# Interface mutations in a minibinder against a Rhodobacterales protein

The starting design was a 94-residue minibinder whose modelled complex showed no reliable placement on the target. That target was a Rhodobacterales protein annotated as a twin-arginine translocation pathway signal, possibly represented here by a single domain. All structures and effects were computed, and none was measured experimentally.

Target sequence: MTVSWVGQQAFGMALGATLLCANPVSAFVTAPCGPEFSPLTITEPWEESSRTFAEGAIRIFEIFIDPNVASGAALGILHPNAPGSDSYRTCTAIYAGDQFRYFAQAFVADATAVYDASVGLIITVPVAFADGNGPVMLRFAVNQATGVVRLL

Starting binder: GDQSVEEVLEFAKELMPDAKDEVEELFEELLEAETKKEAKDVGRKLRELAMRQNRKGNKFLVPLEFEEGNTMRLTFIDLKSGKSASFSKSGIKN

Here is the predicted structure of the unmutated complex.
Amino acid sequence: MTVSWVGQQAFGMALGATLLCANPVSAFVTAPCGPEFSPLTITEPWEESSRTFAEGAIRIFEIFIDPNVASGAALGILHPNAPGSDSYRTCTAIYAGDQFRYFAQAFVADATAVYDASVGLIITVPVAFADGNGPVMLRFAVNQATGVVRLL
Amino acid sequence: GDQSVEEVLEFAKELMPDAKDEVEELFEELLEAETKKEAKDVGRKLRELAMRQNRKGNKFLVPLEFEEGNTMRLTFIDLKSGKSASFSKSGIKN
Repeated sequence: MTVSWVGQQAFGMALGATLLCANPVSAFVTAPCGPEFSPLTITEPWEESSRTFAEGAIRIFEIFIDPNVASGAALGILHPNAPGSDSYRTCTAIYAGDQFRYFAQAFVADATAVYDASVGLIITVPVAFADGNGPVMLRFAVNQATGVVRLL
Repeated sequence: GDQSVEEVLEFAKELMPDAKDEVEELFEELLEAETKKEAKDVGRKLRELAMRQNRKGNKFLVPLEFEEGNTMRLTFIDLKSGKSASFSKSGIKN
């Protein structure tokens, strides 16, 4: 009858076609930056897709790997490494999730940050998926003392 | 669903009233594209324009996708209203 009842099942995973639209799976994940994180994939223009925090110690940036798909974006975070590491800096990636690696866009220019002594710098970035809904807020903490990025 | 190129262009101009000329030029480039590479180049420029519009409170997606039959599809999705506009163009070769 109408396509709207199929759309109501966007996050469902149930029995049958519409019943297979079951539980939401939109949990972000962290990982070391993969090889697709490179100067060639940083979303242009760089001044819109990149921000720094903590006097330059932390940089976040968007990559976009494939212009012919709706969901080809991921977020990169350059931050201080753990004490005693071979390099002072490392790269942590945030992806859309295990099954759907990429999201549609990260609005890096709209990112905000607040420091919390118990967890580190808390950064919030609006992120869009190609489902027509408004952006969701990706929140994570960067602990410069430990070199850990944690999703909140 | 599918709309005419003119309807989608008007939708894009309403999204970006301060970039109407750039939008028109990019649509002309897209309509002249004959290969996937040429279409992808325009798609990249459209996505870059969308990123710049973000500063003006203008949040939208502009996916370009390739379908069977040597066909591309361009869609604008306004993230504030949820409204979208889409057209397709055949004759896109590898």

At each step, a script mutated the baseline, meaning the best design so far. Mutated positions always refer to the binder.

## 1. Positions 54, 66 and 79

N to E at position 54, F to N at position 66 and L to Y at position 79 together scored below the starting design. Position 66 lay in the first strand and the others in loops. Neither design docked reliably, so no contact could explain the difference.

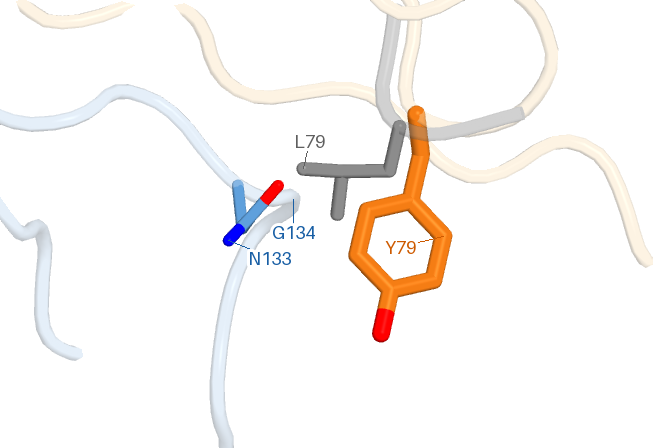
L to Y at position 79 near target N133 and G134, with the old binder overlaid on the new pose, the old side chain gray, the new one orange and target residues blue. Here and below, any dashes link polar atoms that lie close in one sampled model; a bond that most other predictions lack is treated as absent in the text.

## 2. Position 59

K to H at loop position 59 was predicted to impair binding. A flexible positive side chain became a shorter, mostly neutral ring, but with both placements uncertain the cause remained unclear.

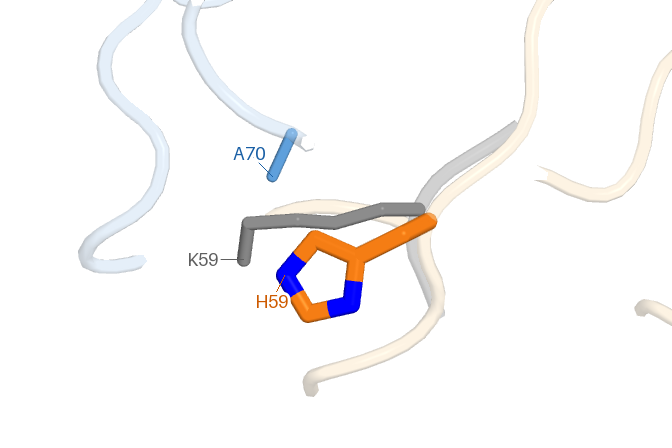
K to H at position 59 near target A70, with the old binder overlaid on the new pose.

## 3. Position 47

With R to E at position 47, predicted affinity fell. This reversed a charge in the third helix, again without a dependable pose to interpret. The starting design remained the baseline.

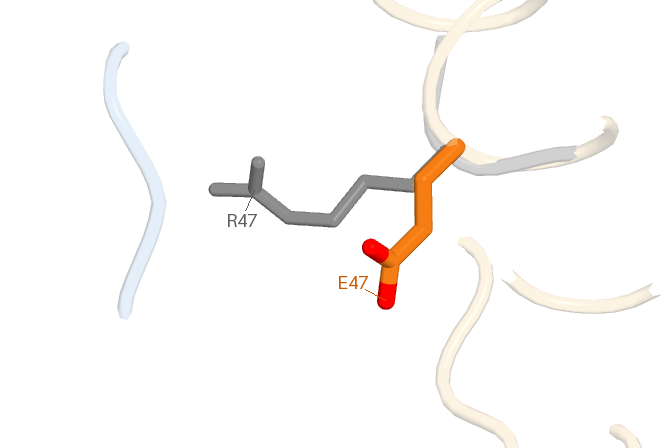
R to E at position 47, with the old binder overlaid on the new pose and no target residue close enough to draw.

## 4. Position 63

P to V at position 63 improved the modelled interface. The binder now adopted a defined pose, with V63 resting against target A70. Proline lacks a backbone amide hydrogen and fits poorly within strands, so its replacement may have regularized the first strand while supplying a small nonpolar contact. This variant became the baseline.

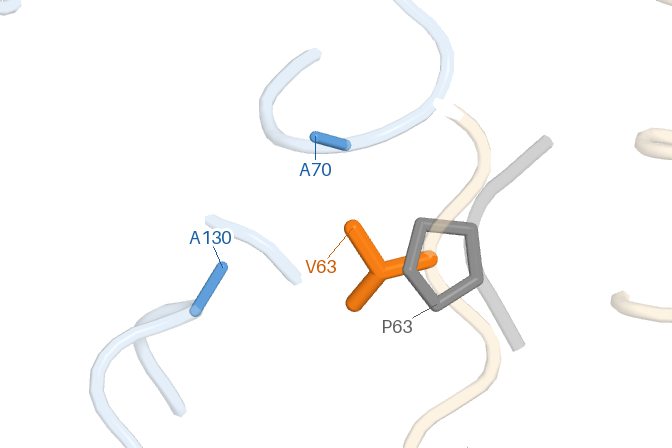
P to V at position 63, with target A70 and A130.

## 5. Position 63

V to N at position 63 was predicted to destabilize the complex. Valine had contacted target A70, whereas the asparagine variant had no reliable placement. In this sequence, the polar amide may have supported the strand less well. V63 was retained.

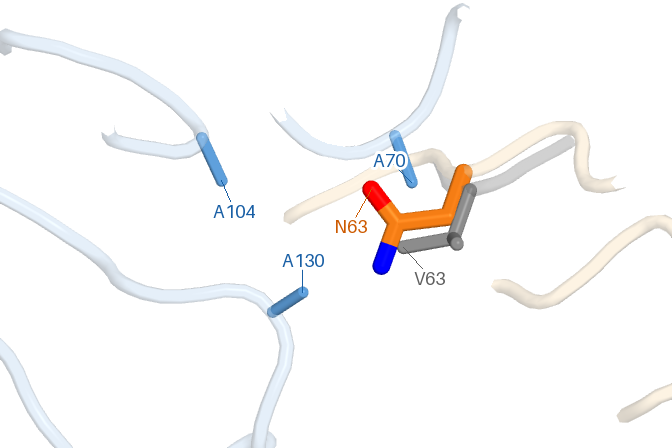
V to N at position 63, with target A70, A104 and A130.

## 6. Position 65

E to Q at position 65, in the first strand, scored below the baseline. Glutamate had only grazed target A70, and the neutral glutamine lay more fully against it. The contacts therefore did not explain the decline, and E65 stayed.

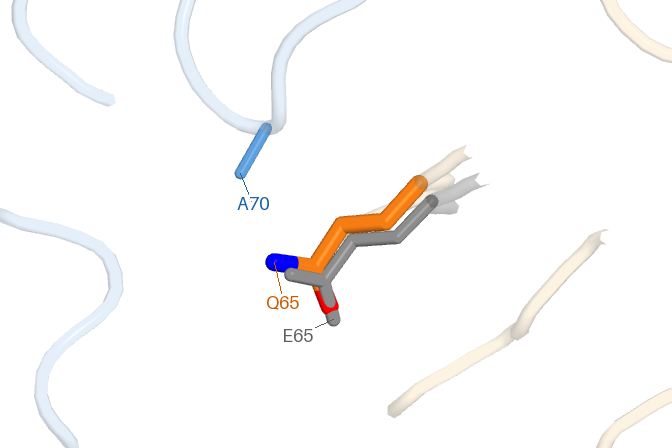
E to Q at position 65, with target A70.

## 7. Position 79

With L to I at position 79, predicted affinity fell sharply. The loop leucine had nestled against target F107 and P135, but the variant lost its defined pose. Because the two isomers are similarly hydrophobic, shape probably mattered: isoleucine branches nearer the backbone and may not fit these rings as well.

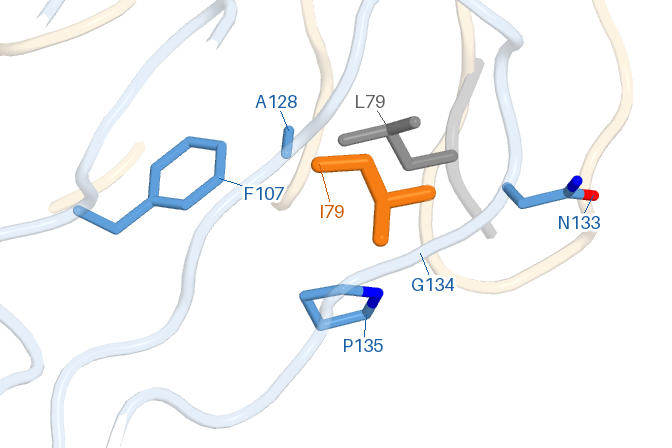
L to I at position 79, with target F107, A128 and N133 to P135.

## 8. Positions 52, 63 and 79

The modelled interface deteriorated greatly with R to N at position 52, V to I at position 63 and L to M at position 79. R52, in the third helix, had lain against target P45, V63 against target A70, and L79 against target F107 and P135. All three contacting side chains changed shape and the pose became uncertain, so no single mutation could be blamed.

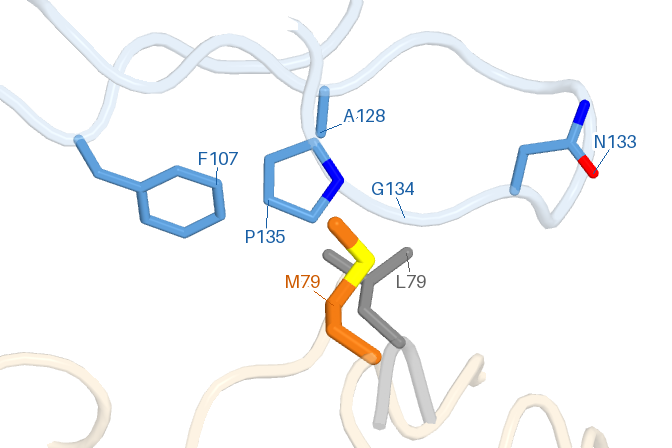
L to M at position 79, with target F107, A128 and N133 to P135.

## 9. Positions 47 and 79

R to V at position 47 and L to A at position 79 scored far below the baseline. R47 had formed a salt bridge with target E62, leaned on target F64 and hydrogen-bonded to the backbone of target A104. Valine could supply neither polar interaction, and alanine removed most of the side chain facing target F107 and P135. Either loss might explain why reliable docking disappeared.

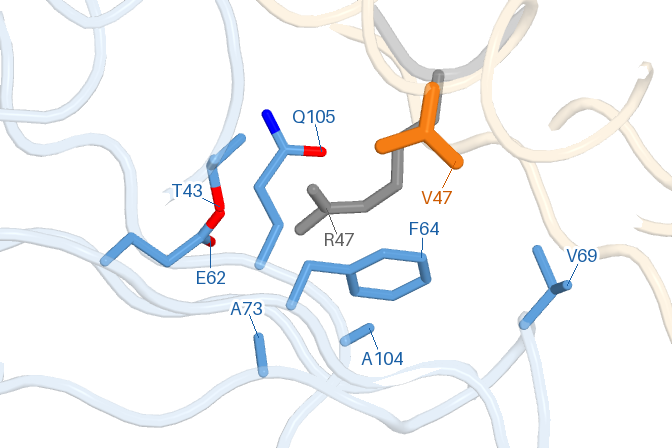
R to V at position 47, overlaid on the earlier pose, with target residues including E62, F64 and A104.

## 10. Positions 55, 59 and 63

R to K at position 55, K to H at position 59 and V to N at position 63 were together predicted to stabilize the complex. Loop residue R55 had lacked a steady partner, whereas K55 lay against target E48 and formed a salt bridge with it. K59 had contacted target F107 and paired with target D110. H59 kept the F107 contact, replaced the salt bridge with a hydrogen bond and also packed against target D110 and P126. N63, like valine, rested on target A70.

The backbones of binder K56 and G57 gained hydrogen bonds to target D110, although L79 lost contact with target P135. A better seated loop may explain the gain. H59 and N63 had each scored lower alone in earlier backgrounds, but K55 was never tested alone and could not take sole credit. All three entered the baseline.

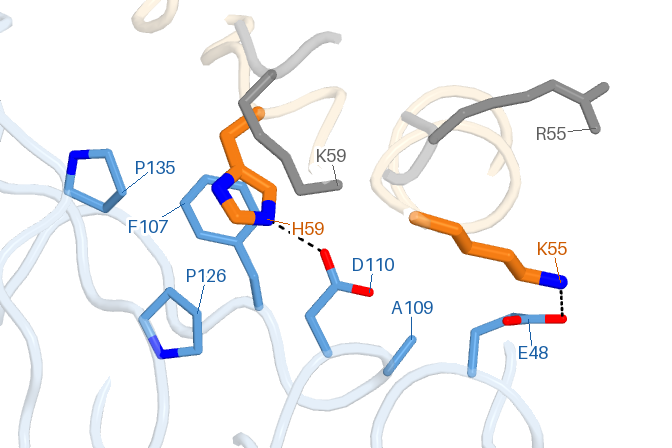
K to H at position 59 and R to K at position 55, with target residues including E48, F107, D110 and P126.

## 11. Positions 47, 48 and 55

R to Q at position 47, E to L at position 48 and K to R at position 55 were predicted to impair binding severely. No dependable pose remained. Glutamine removed the charge paired with target E62, leucine replaced a helix residue touching target E44, and arginine altered the group paired with target E48. Their separate effects were unresolved.

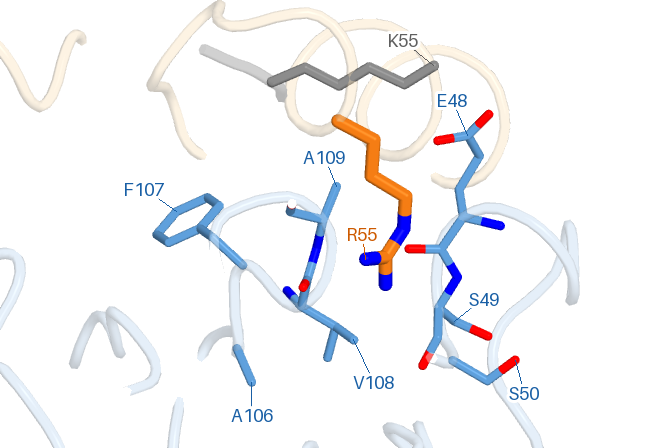
K to R at position 55, overlaid on the earlier pose, with target residues including E48, F107 and A109.

## 12. Positions 41 and 52

Predicted affinity fell steeply with D to E at position 41 and R to K at position 52. Within the third helix, D41 had no consistent target partner, while R52 lay against target P45. Both charges were preserved, yet the placement became uncertain. Arginine's flat end may suit the proline ring better, although this mutation was not isolated.

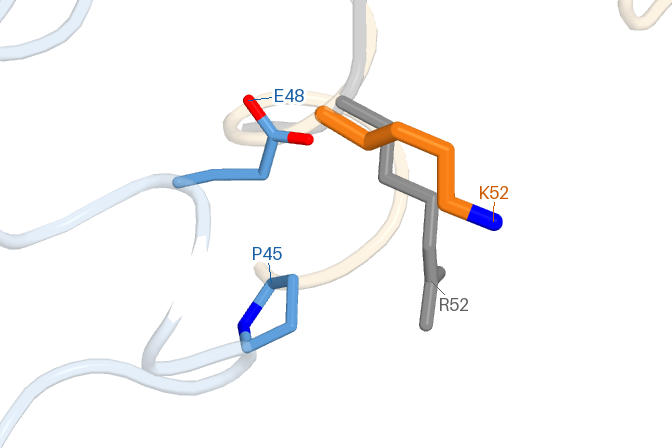
R to K at position 52, overlaid on the earlier pose, with target P45 and E48.

## 13. Position 51

M to N at position 51 scored far below the baseline. From the third helix, methionine had reached target T43, P45, E48 and Q105. The shorter, polar asparagine probably could not replace that packing in this background, and the variant did not dock reliably. M51 was kept.

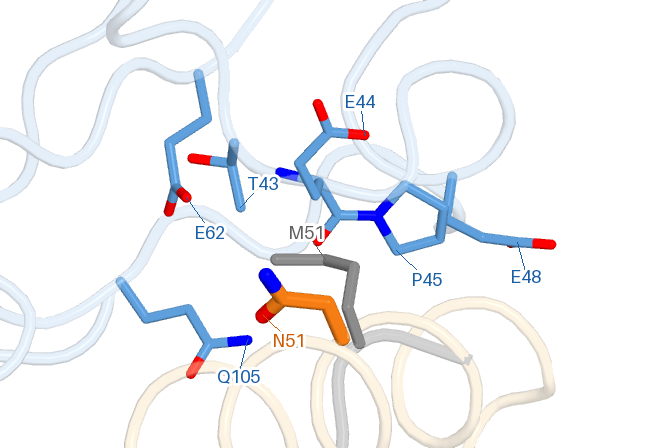
M to N at position 51, overlaid on the earlier pose, with target residues including T43, P45, E48 and Q105.

## 14. Positions 56, 65 and 79

K to M at position 56, E to G at position 65 and L to N at position 79 were predicted to destabilize the complex greatly. The pose was no longer defined. K56 had bonded to target D110 through its backbone, which methionine could in principle preserve, and E65 had only brushed target A70. Glycine may have loosened the strand, or asparagine may have poorly replaced leucine against target F107 and G132.

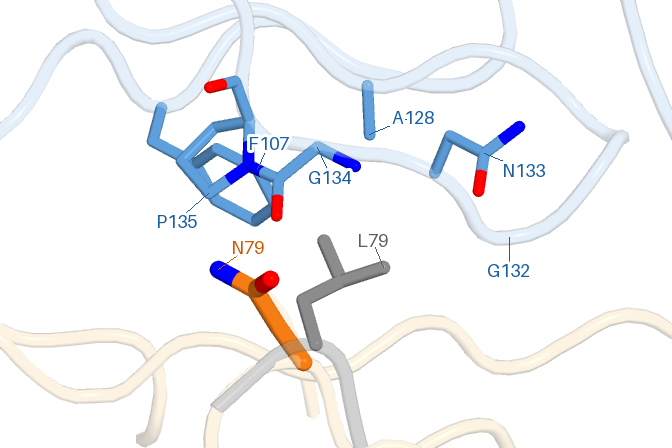
L to N at position 79, overlaid on the earlier pose, with target residues including F107, G132 and P135.

## 15. Positions 58, 59 and 65

The modelled interface deteriorated sharply with N to K at position 58, H to K at position 59 and E to D at position 65. Loop residue N58 had no steady partner, and E65 had little contact. Losing the histidine that engaged target F107, D110 and P126 was thus a plausible, unproven cause of the uncertain placement, although lysine had allowed docking in an earlier background.

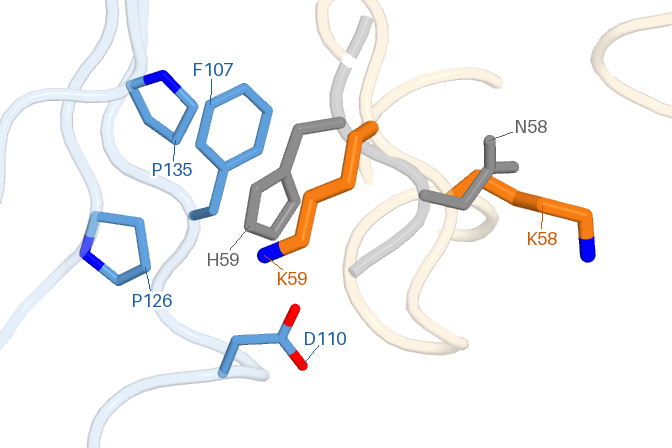
H to K at position 59 and N to K at position 58, overlaid on the earlier pose, with target F107, D110, P126 and P135.

## 16. Positions 54, 55 and 65

N to Q at position 54, K to A at position 55 and E to D at position 65 were predicted to impair binding greatly. Glutamine lengthened a side chain lying against target F107, alanine could not form the salt bridge to target E48, and aspartate shortened a residue at the edge of target A70. Any of these may have contributed to the loss of a reliable pose. The baseline was still that of step 10.

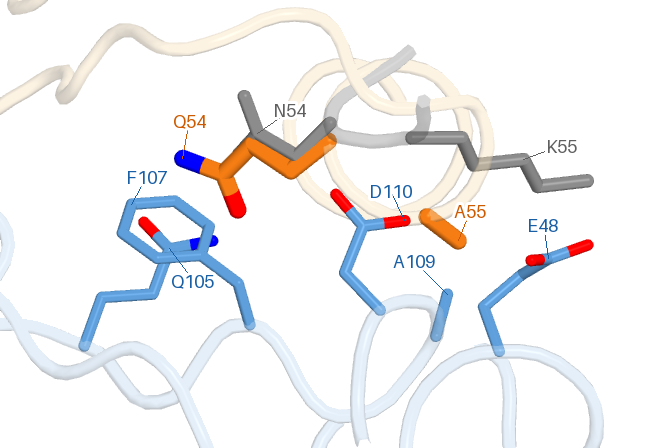
N to Q at position 54 and K to A at position 55, overlaid on the earlier pose, with target residues including E48 and F107.

## 17. Positions 48 and 51

With E to I at position 48 and M to N at position 51, predicted affinity rose. Binder E48 had lain against target E44, placing two acidic groups close together. Isoleucine kept that contact without the charge and also reached target P45. N51 exchanged methionine's broad packing for hydrogen bonds to target Q105 and the backbone of target E44. Elsewhere, L79 regained target P135, while R47 lost its salt bridge to target E62 and its hydrogen bond to target A104.

Because N51 alone had scored far lower in step 13, I48 made the difference between those two variants. It may have taken over the packing on target P45 and allowed asparagine to bond productively. Both mutations were carried forward.

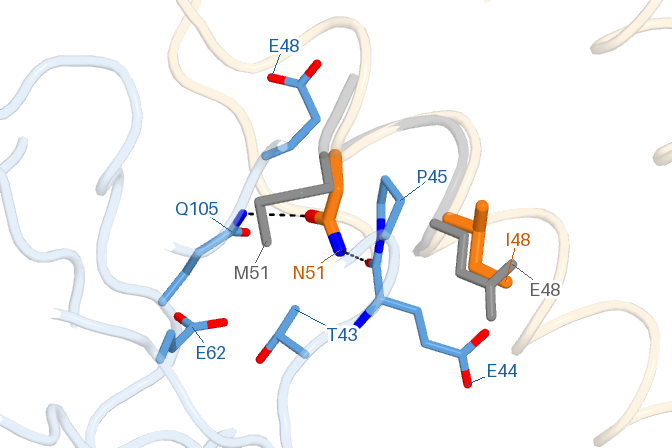
M to N at position 51 and E to I at position 48, with target residues including E44, P45 and Q105.

## 18. Positions 57 and 79

G to Y at position 57 and L to M at position 79 scored far below the baseline. G57 had bonded through its backbone to target D110, and L79 had contacted target F107, G132, G134 and P135. A bulky tyrosine may have distorted the loop, or the flexible methionine may have fitted less well than leucine. The variant lacked a dependable pose and was discarded.

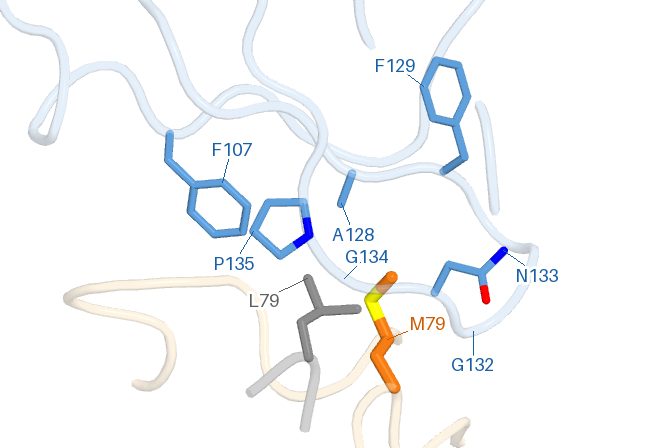
L to M at position 79, with target residues including F107, G132, G134 and P135.

## What the target favored

The best design came from step 17. It carried I48, N51, K55, H59 and N63, scored far above the start and had a confidently modelled interface.

Final binder: GDQSVEEVLEFAKELMPDAKDEVEELFEELLEAETKKEAKDVGRKLRILANRQNKKGNHFLVNLEFEEGNTMRLTFIDLKSGKSASFSKSGIKN

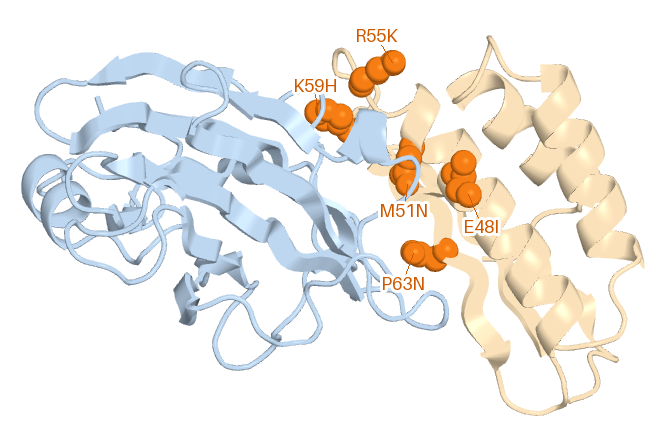
The final complex, with the target pale blue, the binder pale orange and side chains that differ from the start as orange spheres.

Along the third helix, the predictions favored nonpolar I48 against target E44 and P45, paired with the small hydrogen-bonding N51. Binder R44 formed a salt bridge with target E44, R52 lay on target P45, and R47 packed against target F64 even without its salt bridge.

In the following loop, the favored arrangement placed positive K55 by target E48, N54 against target F107, and the H59 ring against target F107, P126 and P135. Target D110 accepted hydrogen bonds from H59 and the backbones of K56 and G57.

Hydrophobic side chains supplied much of the remaining contact: L61 met target A104 and A128, F66 met target N68, I77 met target G132, and L79 spanned target F107, G132, G134 and P135. Against target A70, position 63 accommodated valine or, with the altered loop, asparagine.

The predictions argued against proline at position 63, against N51 without I48, and against replacing L79, although only isoleucine was tested there alone. Every variant that altered R47, R52 or E65 also scored lower, mostly in combination with other mutations. Overall, the models favored closely fitted packing around target P45 and F107, with polar partners for target E44, E48, Q105 and D110.